Researcher: The target is a nuclear transport factor 2 family protein from Ruegeria: MFEKGATEMLFADALEKASSYAAAWSSNDPAQVAAHFAEDGAARLNSGKAIRGREAIASDYAAPFFRDFPGSSVLLHDFRLSGNHALFTGMLVGPGKRESSPVRLLGWEEWTLDDNGLIQLSLVWFDRDDHARQGGDTFS

The starting minibinder is: MSKYEFILEHPLDDDEADEFVEEIEEESGDDGPKKRSAIFRFLFHVLDHYLKHGLDDEEFERVIKFARKVMEKLE

Predicted structure:
Amino acid sequence: MFEKGATEMLFADALEKASSYAAAWSSNDPAQVAAHFAEDGAARLNSGKAIRGREAIASDYAAPFFRDFPGSSVLLHDFRLSGNHALFTGMLVGPGKRESSPVRLLGWEEWTLDDNGLIQLSLVWFDRDDHARQGGDTFS
Amino acid sequence: MSKYEFILEHPLDDDEADEFVEEIEEESGDDGPKKRSAIFRFLFHVLDHYLKHGLDDEEFERVIKFARKVMEKLE
């Protein structure tokens, strides 16, 4: 039970970080997204090359999504942590560039966390075809 | 679609990922983008279902590995 108590504290902290991450994606501020990563952390979008470091994560990962889908939010669907390995499932929702074409884009991220609970590596998966279909141009 | 329920009931491995992709290809025909979107959408719901049902650590790692393999075959 006492060992469980320590594990529960780490899980609760990670879940709070998952909610904070979704909020950062809903803020439309690339720096808030990047702050959830370790300073030398990386994101990989689908089978692309790794985007390394907070500056690149803000400019080459988060900012393009905000540019493609202005006014969007990310809804956290589900989250699971096992050791330092986690899965985040979510949906990007927004009005689109013209509100007659709402955006709904499913995706998930597989995280490896560092000892501070920051994202050391995120493998980001989203539907490239659906992204383009809904008006995304940056990652085509 | 009954073939996709198999994933929810069984341990997943590398051979099952290959079979899953082949079965989706048979059902979607030659429309590559529609096939990829169907696989992605189904896989998202599989992952979401497993997360809600509280997998043990070994099941969690197998599900993630399966999803990664399927996505890598689509790219």

Modeller: All structures and binding outcomes here are computed predictions rather than measurements.

Researcher: What happens with the binder replacements F44Y, L47W and E75S?

Modeller: The design ranks about the same, so the start remains the running best. On helix 2, Y44 adds hydrogen bonds to the target's H77 and G90 backbone, and W47 reaches target T89. Terminal S75 loses the salt bridge to target R128, so gains and losses may cancel.

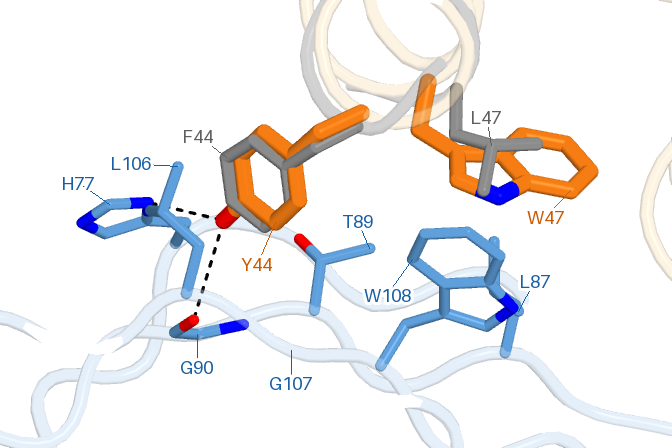
F44Y and L47W near target H77, L87 and W108, with old side chains gray, new ones orange and target residues blue. In every panel, a dashed line is a polar contact in that particular model; the text follows the consensus of the predictions, so the two can differ.

Researcher: And L43N, F60Y and I64V?

Modeller: They rank far worse, with no reliable binding arrangement predicted. The original L43 rests on target W108, while F60 and I64 on helix 3 cover target L87. More polar or smaller side chains probably suit this hydrophobic patch poorly.

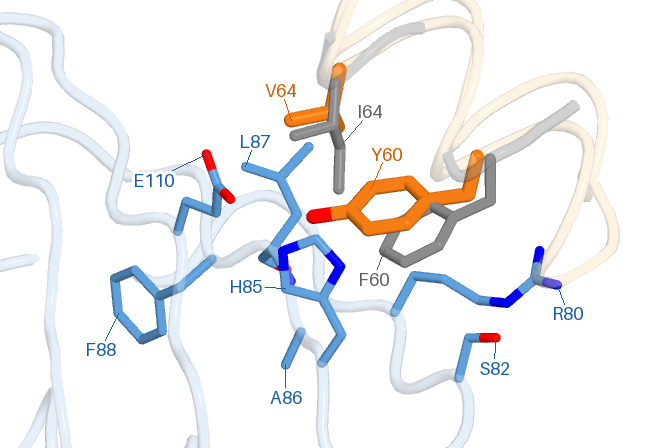
F60Y and I64V laid onto the earlier pose, near target H85 and L87.

Researcher: How do S28I, S37K and L55I fare?

Modeller: The calculation favors them, making this the running best. K37 on helix 2 gives up serine's hydrogen bonds to target D127 and R133, while neighbouring R36 gains packing against target D127 and R128. Loop residue I55 keeps the backbone hydrogen bond to target R80, and I28 makes no lasting contact. No replacement clearly explains the gain.

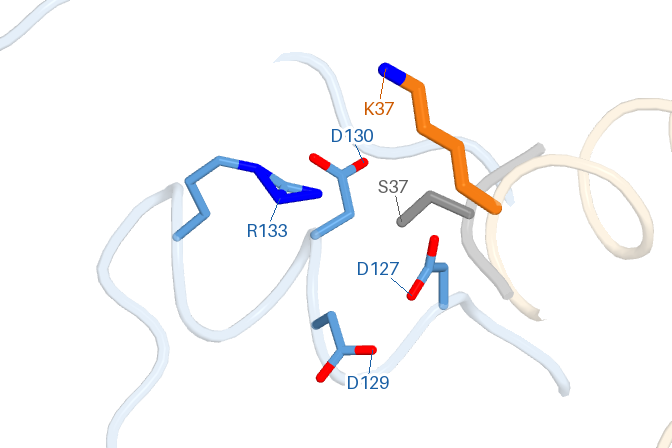
S37K near target D127, D129 and R133.

Researcher: On that design, what about F44Y, K69R and E75S?

Modeller: The ranking hardly moves, so none is kept. Again Y44 gains its hydrogen bonds while S75 loses the salt bridge to target R128. R69 stays off the interface.

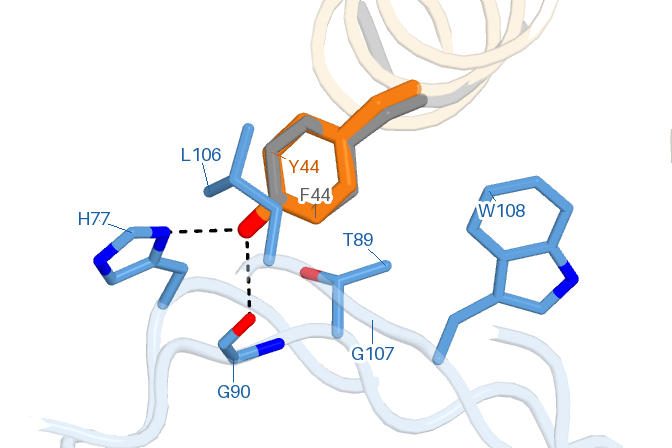
F44Y near target H77, G90 and W108.

Researcher: And F44Y with H49Y and E59D?

Modeller: This ranks better and becomes the running best. Y44 keeps the ring against target L106 and W108, and its hydroxyl bonds to H77 and the G90 backbone. Tyrosine may help, with E75S masking that earlier. However, Y49 and D59 could contribute despite having no stable target contacts.

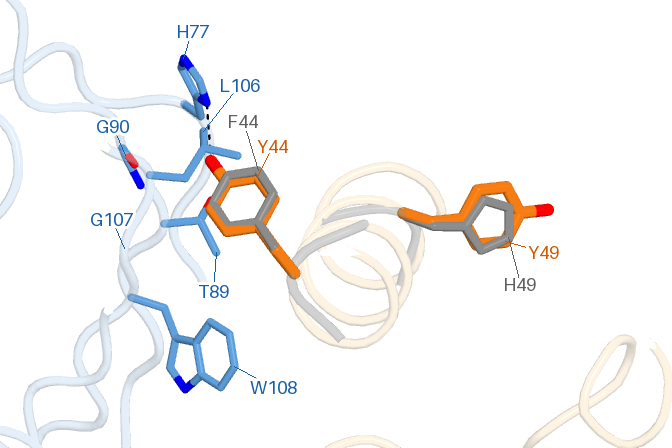
F44Y and H49Y, with target H77, G90 and W108.

Researcher: What comes of I39V, L43V and D56S?

Modeller: They rank worse and are dropped. V43 still meets target W108, though the shorter, beta-branched valine may fit less snugly, and two new valines may weaken helix 2. Binder positions 39 and 56 have little or no target contact either way, so the cause is unclear.

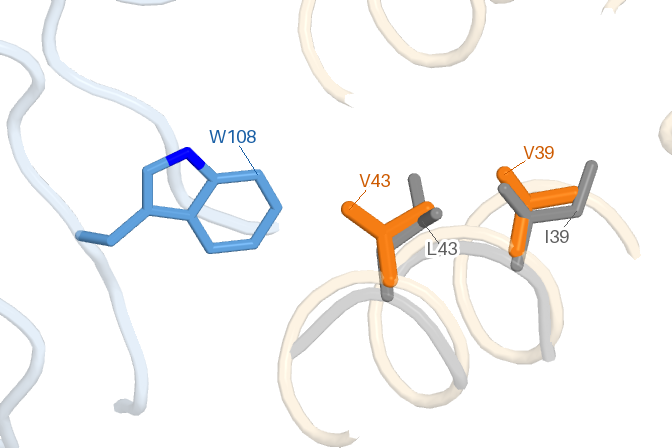
L43V and I39V, with target W108.

Researcher: How about D13T, E25V and L47I?

Modeller: The calculation disfavors them. I47 still touches target L87 and W108 and adds T89, but binder K52 loses its salt bridge to target D78. With T13 and V25 off the interface, isoleucine's branching may be disturbing the fit of helix 2.

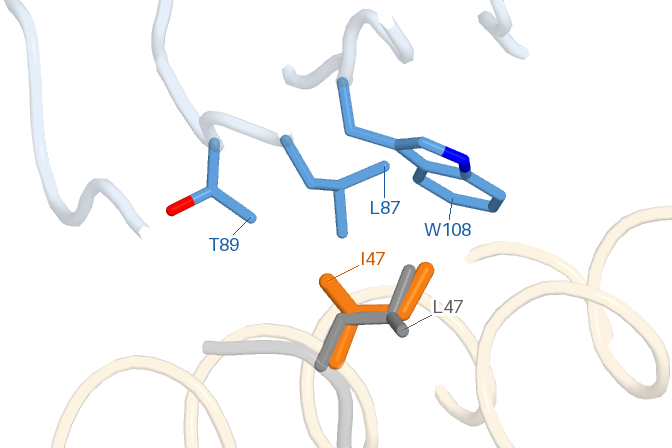
L47I near target L87, T89 and W108.

Researcher: What does a round with L47V, D56N and E75M give?

Modeller: It ranks far worse. V47 no longer reaches target W108, M75 cannot form the salt bridge to target R128, and binder E72 loses its own to target R44. N56 only grazes target R80, as aspartate does. Lost packing and lost charge pairs plausibly add up.

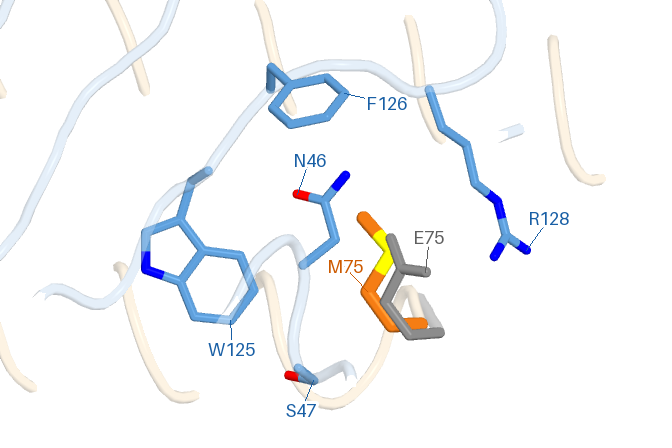
E75M near target N46, S47 and R128.

Researcher: And K37R, D48S and E75Q?

Modeller: They rank level with the running best, which stays. S48 replaces a like-charge encounter with target D78 by a hydrogen bond, but R37 approaches the similarly charged target R133. Q75 trades its salt bridge for packing on target N46 and W125. These effects may balance.

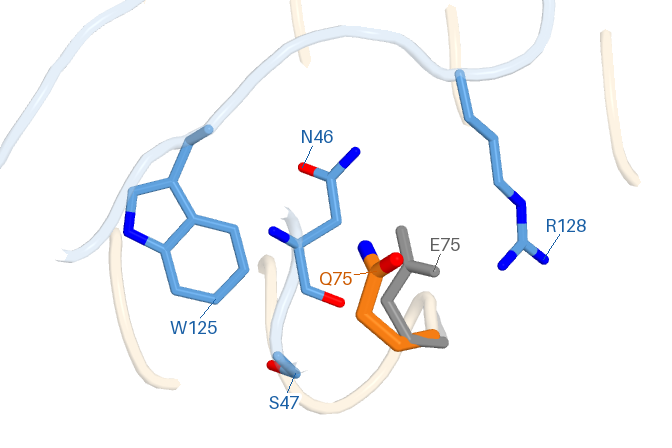
E75Q near target N46, W125 and R128.

Researcher: What about R36A, E61Q and E72D?

Modeller: They are strongly disfavored. A36 loses the salt bridge to target D129. On helix 3, Q61 loses the hydrogen bond to target H85, and D72 loses the salt bridge to target R44 despite keeping its charge. Reach seems to matter alongside charge, though the three effects cannot be separated.

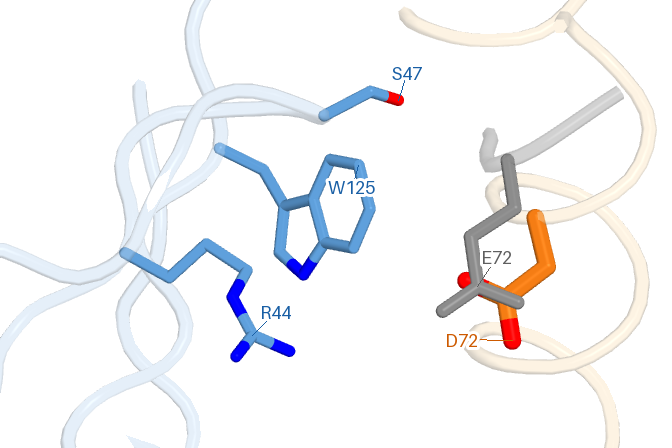
E72D near target R44 and W125.

Researcher: How do Y44R, A67G and M71S do?

Modeller: They rank far worse, and the binder cannot be placed with confidence. In the running best, Y44 and M71 both lie against target W108. Arginine probably brings charge into a largely nonpolar site, serine removes bulk, and glycine may loosen helix 3.

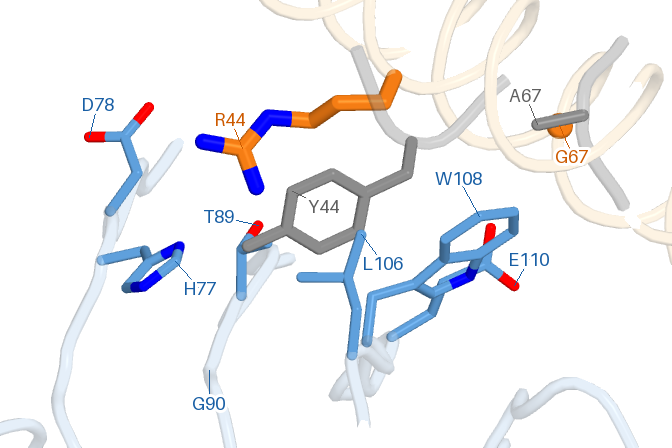
Y44R and A67G, with target H77, L106 and W108.

Researcher: And F40Y, D48Q and D57F?

Modeller: This round ranks worse. On helix 2, Y40 gains hydrogen bonds to the target backbone at L106, G107 and W125, and Q48 bonds to target D78 and T89. But F57 on helix 3 forfeits the salt bridge to target R80 and the hydrogen bond to S82, which may outweigh those gains.

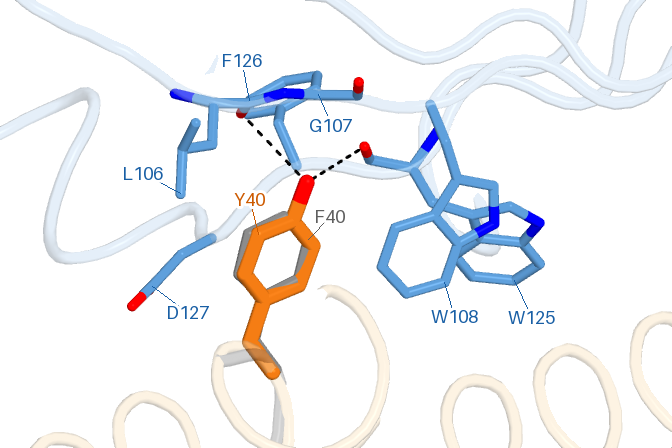
F40Y near target L106, G107 and W125.

Researcher: What happens with F40V, I55E and E75T?

Modeller: The calculation disfavors them. V40 keeps contact with target W108 and D127 but loses L106 and F126, suggesting that valine underfills the ring's site. E55 loses the backbone bond to target R80, which binder G54 takes over, and T75 lacks the salt bridge to target R128.

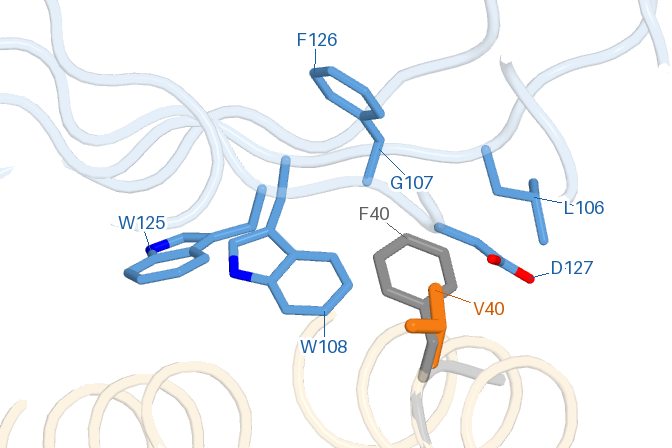
F40V near target L106, W108 and F126.

Researcher: What about F40E, D48N and D57E?

Modeller: They rank far worse, leaving no dependable model of the complex. Burying a carboxylate where F40 meets target L106 and W108, beside acidic D127, is a likelier cause than the two milder replacements.

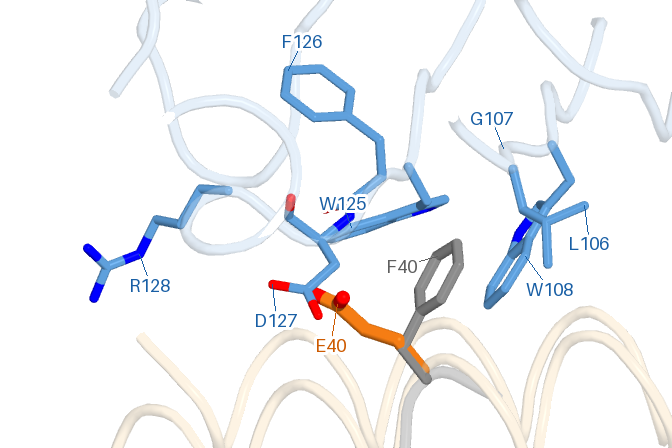
F40E laid onto the earlier pose, near target W108 and D127.

Researcher: And F40E with L51Q and K52Y?

Modeller: This also ranks far worse, and its placement is uncertain. Besides the ring at 40, helix 2 gives up L51, which nestles against target F79, L87 and T89, and the charge that pairs K52 with target D78. Any of these could matter.

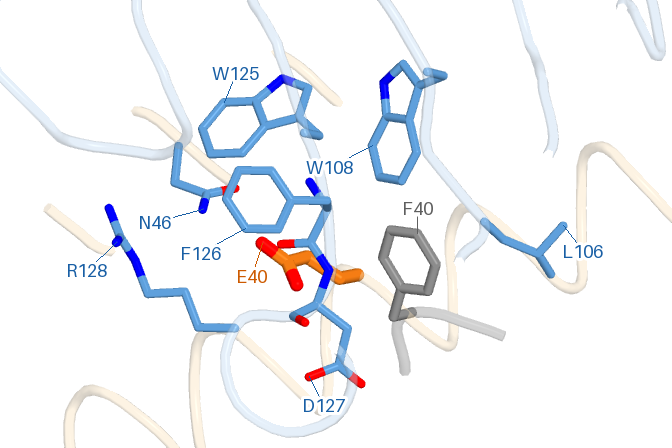
F40E with target L106, W108 and D127.

Researcher: How do P33V, F40Q and M71R fare?

Modeller: The calculation strongly disfavors them and gives no trustworthy contacts. F40 and M71 both cover target W108 in the running best, so polar replacements probably undermine that packing. Replacing P33, which rests on target D129, may add to the cost.

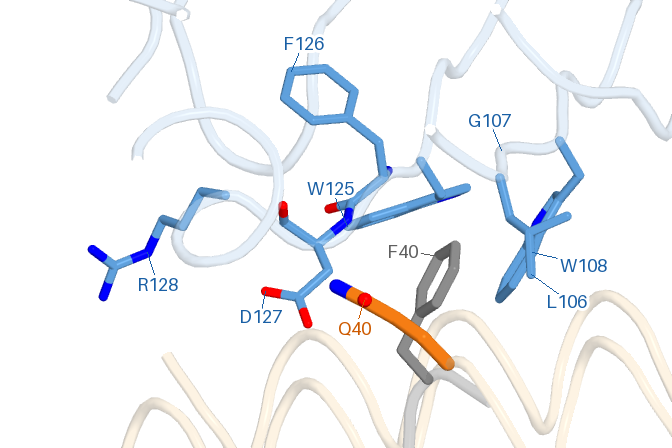
F40Q laid onto the earlier pose, near target L106 and W108.

Researcher: And F60L, I64L and A67S on helix 3?

Modeller: The ranking is essentially unchanged, and the running best stays. L60 retains only target R80, L64 still covers target L87 and E110, and S67 just brushes target W108. Leucine seems an adequate hydrophobic substitute at both 60 and 64.

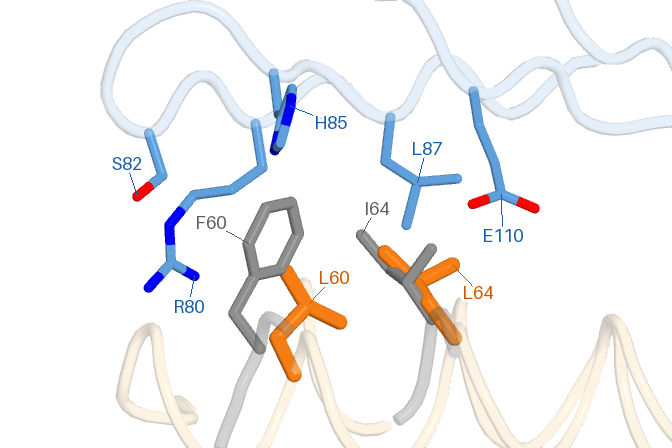
F60L and I64L near target R80, L87 and E110.

Researcher: What about F40W, F60H and R68N?

Modeller: They rank far worse, with no convincing docked arrangement. Tryptophan may crowd the site at 40, histidine makes 60 more polar, and N68 cannot keep arginine's salt bridge to target E110. Their shares of the loss are unknown.

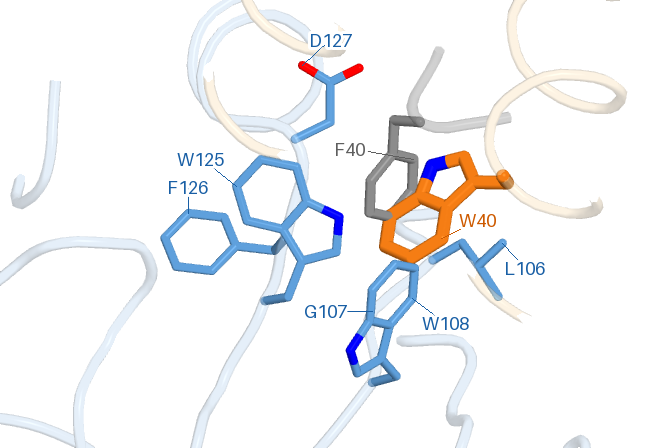
F40W with target L106, W108 and F126.

Researcher: Which design is best overall?

Modeller: The one from round five, which carries S28I, S37K, L55I, F44Y, H49Y and E59D. It ranks far better than the start and has a confidently predicted interface: MSKYEFILEHPLDDDEADEFVEEIEEEIGDDGPKKRKAIFRFLYHVLDYYLKHGIDDEDFERVIKFARKVMEKLE

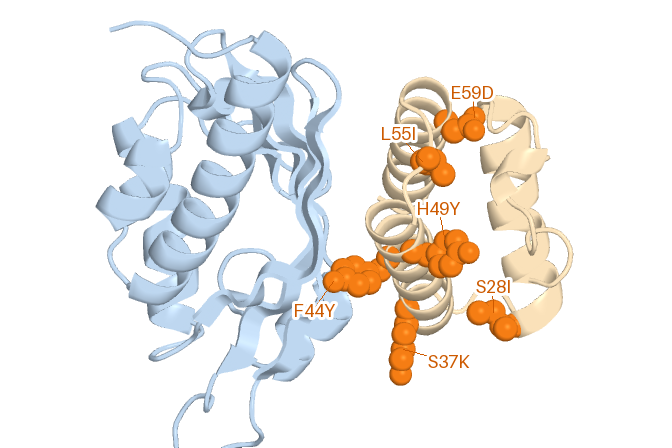
The final complex, with the target pale blue, the binder pale orange and side chains that differ from the start as orange spheres.

Researcher: What does this target want from a binder?

Modeller: The predictions favor hydrophobic cover over the target's strands around L87, L106 and W108. On binder helix 2, that means phenylalanine at 40, a ring at 44, where tyrosine adds hydrogen bonds, and leucines at 43, 47 and 51. Helix 3 supplies M71 and nonpolar side chains at 60 and 64.

Around this core, they favor pairing binder R36 with target D129, and likewise K52 with D78, D57 with R80, R68 with E110, E72 with R44 and, less clearly, E75 with R128. Because replacements come in groups, these individual preferences are inferences. The disfavored designs suggest avoiding charged or small polar residues in the core, shorter or beta-branched substitutes for its leucines, and the loss of several salt bridges at once.